# Sequence changes in a nanobody against glutathione S-transferase

The target was glutathione S-transferase from Endopterygota: MTIDLYYLSLSPPSRAVILLTKALGIHLNLKVIDVSKGEQYKSKFIKMNPQHTVPTIDDNGFILTESRAIMGYLVDKYAKNDSLYPKDPKQRGIVDERLYFDLTRLYYNIFNAYIFIAFGMSNTVDDDKVKEVARAFEILNRYLEISEFVAGENLTIADFSIVISVGFAEIFGFDITAYDNVVDWYNRCKEALEKYGYEEINAPAELLGEWFRANSQ

The starting nanobody, numbered sequentially along its chain, was: QVQLVETGGGLVQAGGSLRLSCAASGNTSGFFMMGWFRQAPGKQRELVAAISYGGGTDYADSVKGRFTISRDNTKGSVYLQMNSLKPEDTAVYYCAADRFGFSDIYEEYWGRGTQVTVSS

The two are predicted to dock like this:
Amino acid sequence: MTIDLYYLSLSPPSRAVILLTKALGIHLNLKVIDVSKGEQYKSKFIKMNPQHTVPTIDDNGFILTESRAIMGYLVDKYAKNDSLYPKDPKQRGIVDERLYFDLTRLYYNIFNAYIFIAFGMSNTVDDDKVKEVARAFEILNRYLEISEFVAGENLTIADFSIVISVGFAEIFGFDITAYDNVVDWYNRCKEALEKYGYEEINAPAELLGEWFRANSQ
Amino acid sequence: QVQLVETGGGLVQAGGSLRLSCAASGNTSGFFMMGWFRQAPGKQRELVAAISYGGGTDYADSVKGRFTISRDNTKGSVYLQMNSLKPEDTAVYYCAADRFGFSDIYEEYWGRGTQVTVSS
Repeated sequence: MTIDLYYLSLSPPSRAVILLTKALGIHLNLKVIDVSKGEQYKSKFIKMNPQHTVPTIDDNGFILTESRAIMGYLVDKYAKNDSLYPKDPKQRGIVDERLYFDLTRLYYNIFNAYIFIAFGMSNTVDDDKVKEVARAFEILNRYLEISEFVAGENLTIADFSIVISVGFAEIFGFDITAYDNVVDWYNRCKEALEKYGYEEINAPAELLGEWFRANSQ
Repeated sequence: QVQLVETGGGLVQAGGSLRLSCAASGNTSGFFMMGWFRQAPGKQRELVAAISYGGGTDYADSVKGRFTISRDNTKGSVYLQMNSLKPEDTAVYYCAADRFGFSDIYEEYWGRGTQVTVSS
């Protein structure tokens, strides 16, 4: 089976979806959206996704956006079992909670603190924004005090999403070593995901780090 | 509380020119993509031209060679020079800006539009 993915390799949420599809054995037809040329604004793409964001999937006519919703859909439809997105309401509630935490606190604050420097739109890091990143890492560290993975004792789609977000902070030089539980989990997570091409899928993102360092004062 | 305000619309005869301007106010930091869209009566809103912070541009096929988009990153302004205007260019033209255009974080702003009417 093949699913169309509209994406950009620098995009953390796009990379999280790609990583999950490797774990699920889903073949992707990759369709690059060149945001530097405004391709996200083409009428065909806006018809598919009024938010004109990546990632967007087209699963044989079923269009879905929001990486964290996409991942849940892919597990529910295509996984051989529910381990990555448990159907038990308590377990699923925690996975969902962690995905919203990632979107609104972890990923958002990392993006807000660093990305505009990588794109040459600013040249100084705002210390207050970095403090919000640190606060999100403190919360993540506390979640991992009581569980081996971000949402419990087993790997779930929340780990797929959050490991990419942690790596995103790391490429901009955010120091994660103060967060012992995060460091331990990060290493466990990367080891568990190595066979799905974690390093290969994330290698293009190093370019963002290079741009950030070149533009930073 | 970002606001985008278009100016420069009006009535012009076919073959004429207009220059649209879009002034931004409020927090304009992070406008990665800016662009112009248009909507003719009874039709869907369509992209006319887009420009990235770094100067990369894209144009609708129907306007290539006639329209030129530009931006002033210091002011957060975007402009559209429209030459060789045709009656089919008649529409309300909207300025748009997008702060996070390559991630699934969505933040987009629109102006109220300015009418362009090209008489034959």

Every structure and outcome described here came from a model's prediction, and none from an experiment.

1. The mutant F31->L/A50->V/D104->K was predicted to bind more weakly than the starting design, the first baseline. It could not be placed reliably on the target. Binder D104 had hydrogen-bonded to target S67 and formed a salt bridge with target R68, so reversing its charge was a plausible cause, though the other two changes could have contributed.

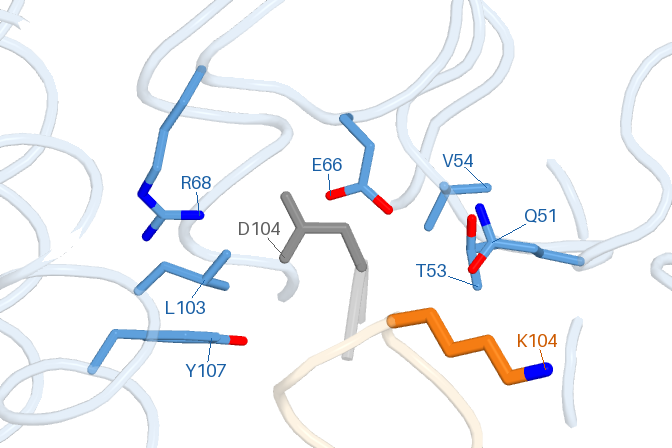
D104->K is laid onto the earlier pose near target E66 and R68, with the old side chain gray, the new one orange and target residues blue. Throughout, dashed lines are the polar contacts of just the one model drawn; the description keeps to bonds found in a majority of the models.

2. G30->R improved predicted binding and became the baseline. The glycine, in CDR1, had only grazed target F116 and M121. Arginine lay against M121 and hydrogen-bonded to its backbone, suggesting that a long hydrogen-bond donor suited this spot.

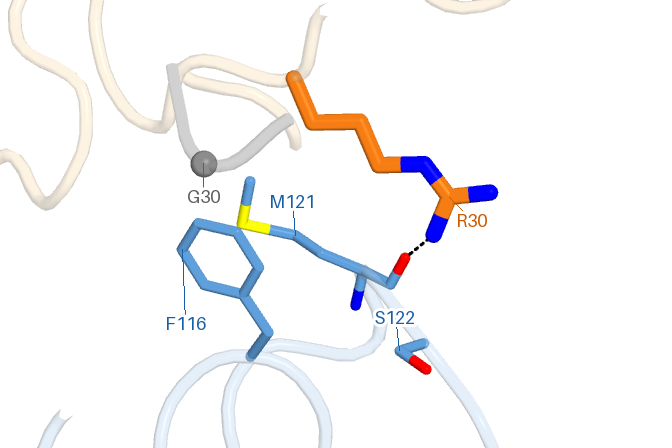
G30->R is shown with target F116, M121 and S122.

3. With F102->L, predicted binding was essentially unchanged, and the baseline stayed. At this CDR3 position, leucine kept the contacts with target L10, F111 and F119 but lost S11 and P12. The aromatic ring appeared dispensable.

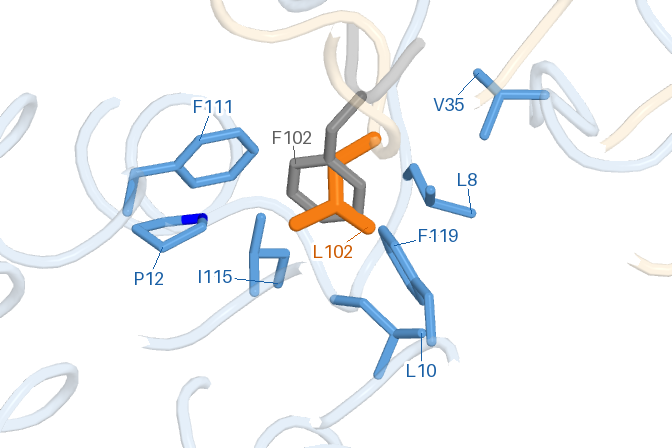
F102->L appears among target L10, P12, F111 and F119.

4. D58->N was superior by the score and was carried forward. This CDR2 residue gave up a salt bridge with target K42, but the amide hydrogen-bonded to the backbone of target K37 and rested against G38 and K42. That fit may have been worth more than the charge pair.

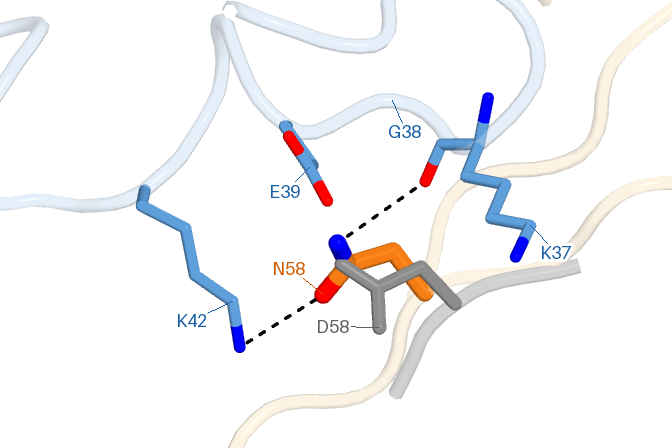
D58->N is shown beside target K37, G38 and K42.

5. Predicted binding was reduced for F32->L/Y53->A/Y106->W. Binder F32 had touched target V35, S36, F119 and M121, whereas leucine reached only F116 and F119. Binder A53 still met target M121, and W106 added target H52. Thinner packing at position 32 was one possible cause, but no change was tested alone.

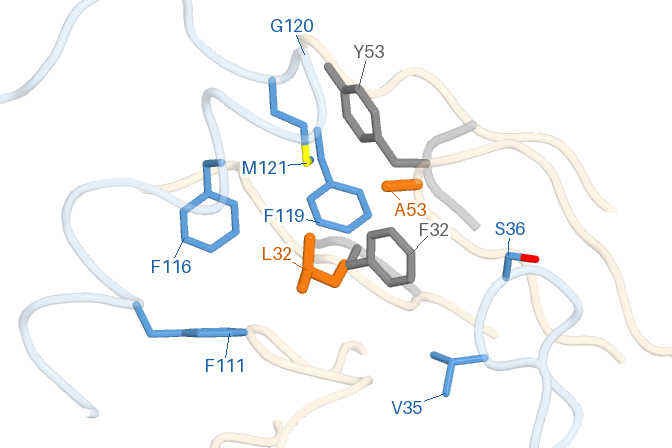
F32->L/Y53->A is drawn with target V35, S36, F119 and M121.

6. G101->Q was inferior by the score. A hydrogen bond from the glycine backbone to target Q40 gave way to side-chain bonding and packing with the same residue. These contacts did not explain the loss; perhaps the loop needed glycine's flexibility.

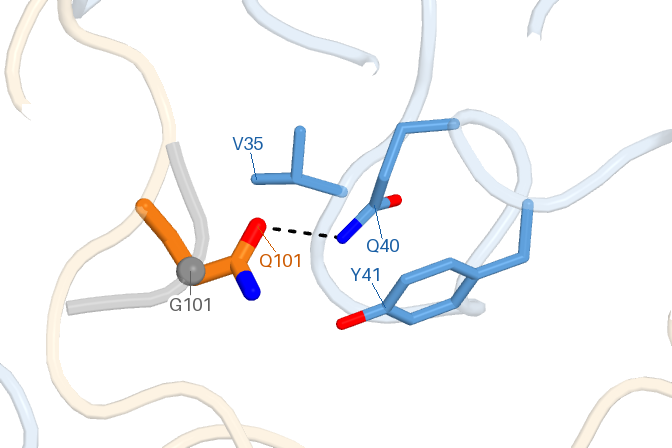
G101->Q appears near target V35, Q40 and Y41.

7. D98->N/F100->L was predicted to bind far more weakly, and no dependable complex emerged. Binder F100 had nestled among target Y108, F111, N112, I115 and F116, while D98 had only brushed target Y41 and H52. Losing the ring's broad contact seemed costly, though removing the acid may also have mattered.

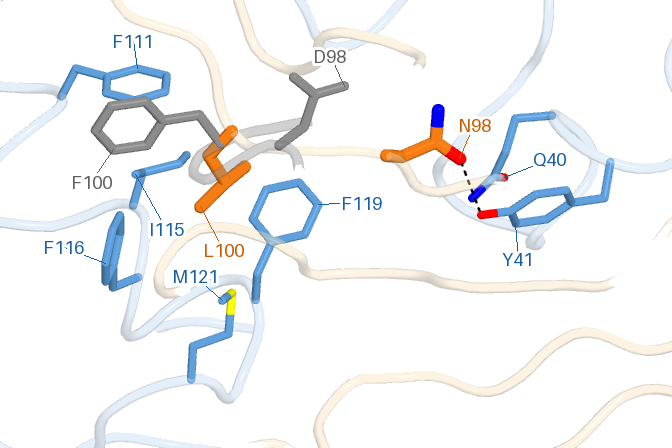
D98->N/F100->L is shown with target Y41, F111, I115 and F116.

8. D104->E/I105->Y/E108->D was predicted to bind more tightly, and all three changes entered the baseline. The longer acid at 104 kept its bonds to target S67 and R68 and added packing against P55, E66 and S67. Binder Y105 gained hydrogen bonds to the backbone of target L103 and Y108, which an isoleucine side chain cannot make. Binder D108 kept the bond to target H52 and also packed against it. The credit could not be divided among them.

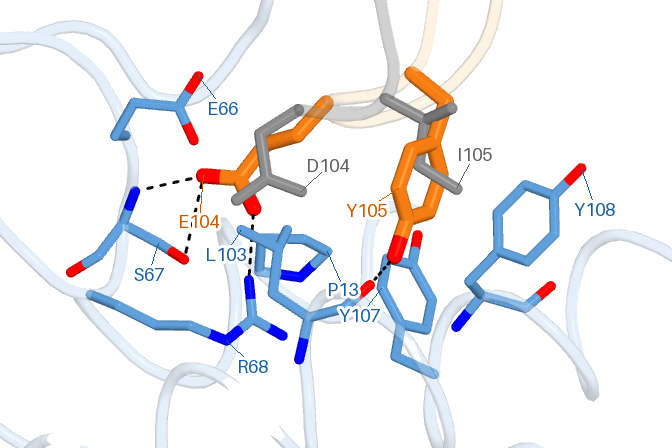
D104->E/I105->Y is drawn among target S67, R68, L103 and Y108.

9. R99->Y/Y106->G sharply reduced predicted binding. Tyrosine at 99 touched target F116 as arginine had, but glycine at 106 lost a hydrogen bond to target Q51 and all packing against Q51, H52 and T53. A loosened loop or the missing arginine could have been responsible.

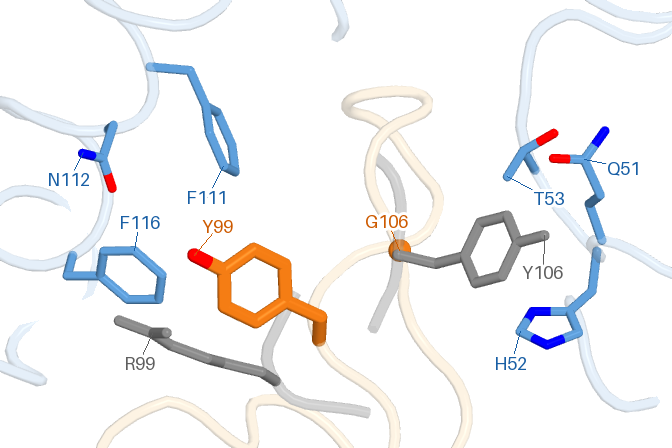
R99->Y/Y106->G appears with target Q51, H52, T53 and F116.

10. D98->Y/E104->M was far inferior by the score. The model found no trustworthy placement for it. The changes removed both the acid that hydrogen-bonded to target Y41 and the acid that held target S67 and R68, and either loss could have mattered.

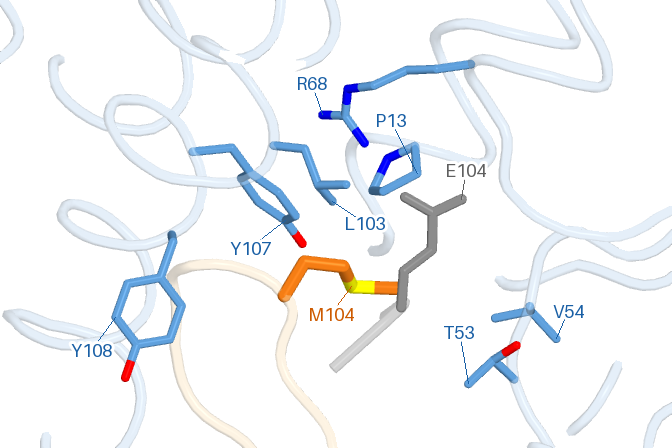
E104->M is laid onto the earlier pose near target P13, R68 and Y107.

11. For R30->H/Y105->D, predicted binding was reduced. Aspartate at 105 hydrogen-bonded to target Y107 but lost the tyrosine's bonds and packing with target L103 and Y108. Histidine at 30 leaned on target F116, which arginine had only skimmed in this baseline. A small acid probably suited the largely aromatic patch poorly, although its effect was not isolated.

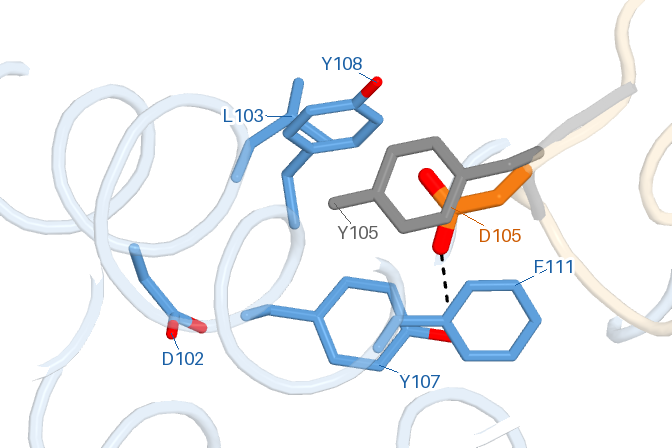
Y105->D is shown among target L103, Y107, Y108 and F111.

12. F31->Y/F102->L was predicted to bind more weakly. Either ring at 31 scarcely reached target M121, while leucine at 102 lost target V35 and F111 and gained L208. F102->L had been neutral on an earlier baseline, so the cause could have been the tyrosine or the leucine's altered setting.

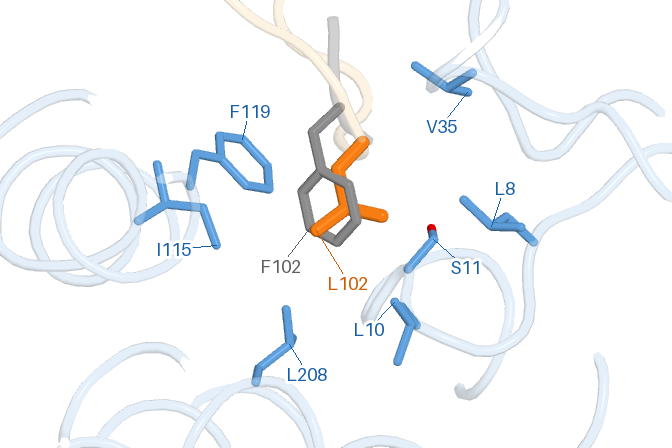
F102->L is drawn with target L8, V35, F119 and L208.

13. Predicted binding was greatly reduced by M33->L/N58->K. Leucine preserved the contacts with target G38 and Y41. Lysine, however, lost the hydrogen bonds to the backbone of target K37 and G38 and brought a positive charge close to target K42, making it the likelier cause.

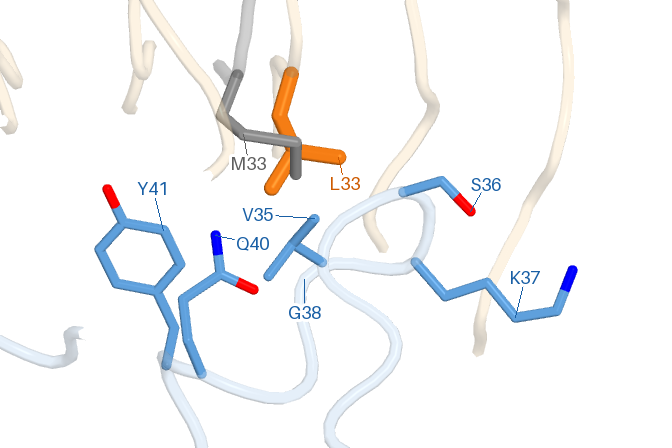
M33->L appears beside target G38, Q40 and Y41.

14. Y106->P left predicted binding about unchanged, and the baseline was kept. Proline touched only target T53, giving up Q51 and H52. The tyrosine's contacts therefore seemed expendable, at least when a rigid residue replaced it.

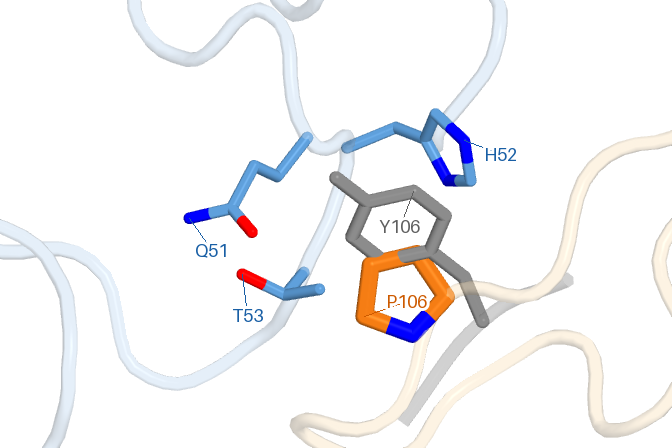
Y106->P is shown with target Q51, H52 and T53.

15. M33->T/Y106->P was superior by the score and became the baseline. Threonine stayed against target Y41 and added a hydrogen bond to target Q40, while proline met target Q51 and T53. Since proline alone had been neutral, the gain pointed to the small polar threonine, at least in this pairing.

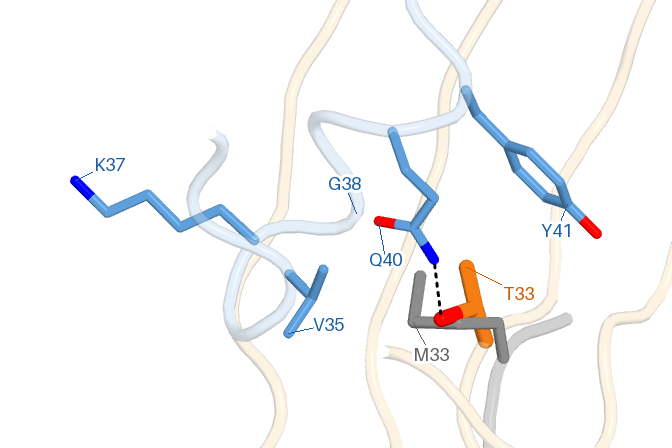
M33->T is drawn near target G38, Q40 and Y41.

16. F102->A was predicted to bind more tightly and was carried forward. The phenylalanine had occupied a mostly hydrophobic patch including target L8, L10, F111 and F119. Alanine instead lay against target Q40, T53 and V54, with a backbone-to-backbone hydrogen bond to V54. Binder D98 also gained bonds to target Q40 and Y41, and the G101 backbone gained one to target H52. A side chain smaller than leucine apparently let CDR3 settle differently.

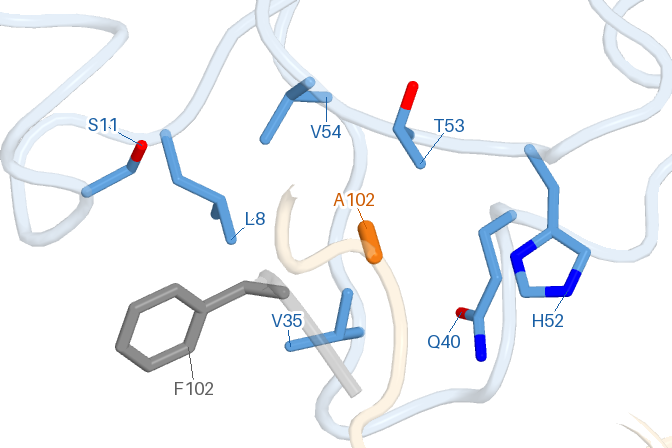
F102->A appears with target Q40, H52, T53 and V54.

17. G56->Y was far inferior by the score. Glycine had hardly touched target S36 and K37, and tyrosine pressed against S36. Elsewhere, binder L47 and G101 lost backbone hydrogen bonds to target S43 and H52, and binder A50 lost contact with target G38. The added bulk may have shifted the whole nanobody.

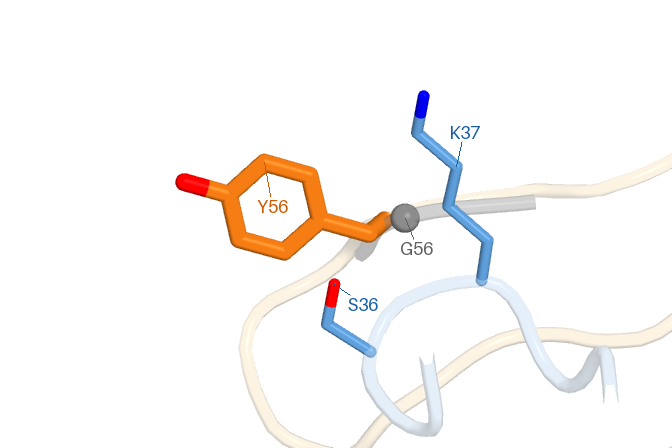
G56->Y is shown beside target S36 and K37.

18. Predicted binding was about unchanged with R30->K, so arginine stayed. Lysine lost contact with target F116 but still lay against target M121 and bonded to its backbone, suggesting that M121 was the more important partner.

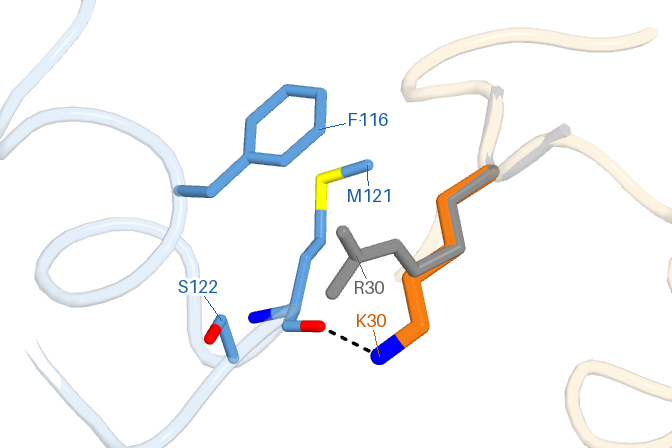
R30->K is drawn with target F116, M121 and S122.

The best design overall was mutant 16, which carried G30->R/M33->T/D58->N/F102->A/D104->E/I105->Y/Y106->P/E108->D and was predicted to bind far more tightly than the start. Its sequence was: QVQLVETGGGLVQAGGSLRLSCAASGNTSRFFTMGWFRQAPGKQRELVAAISYGGGTNYADSVKGRFTISRDNTKGSVYLQMNSLKPEDTAVYYCAADRFGASEYPEDYWGRGTQVTVSS

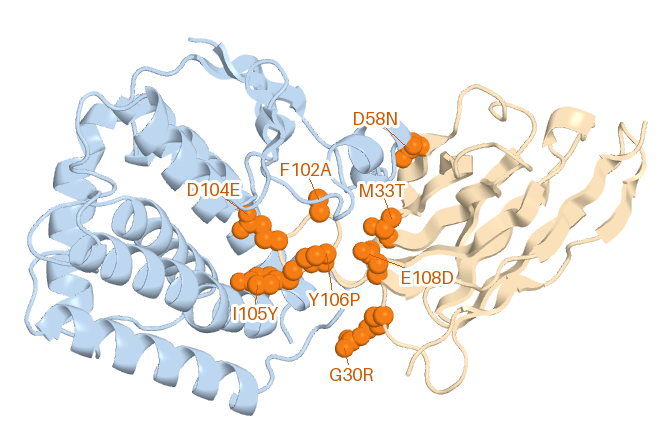
The whole final complex is shown with the target pale blue, the binder pale orange and side chains that differ from the start as orange spheres.

The predictions favored an interface carried largely by CDR3. The preferred binder had an acid at 104 facing target S67 and R68, and aspartates at 98 and 108 serving target Q40, Y41 and H52. Its aromatic residues at 100 and 105 met the target surface formed by L103, Y107, Y108, F111 and F116. These preferences were inferred from combined changes. Single changes supported glycine at 101 and alanine at 102, both bonding through their backbones, while 106 accepted tyrosine or proline.

Outside CDR3, the predictions favored arginine or lysine at 30 for target M121, threonine at 33 for target Q40 and Y41, and probably phenylalanine at 32 for target V35 and F119. Asparagine was preferred at 58, although its contacts did not persist in the final model.

The predictions argued against bulk at binder positions 56, 101 and 102. With less certainty, they also argued against lysine at 58 near target K42, removing the acids at 98 or 104, leucine at 100, aspartate at 105 and glycine at 106.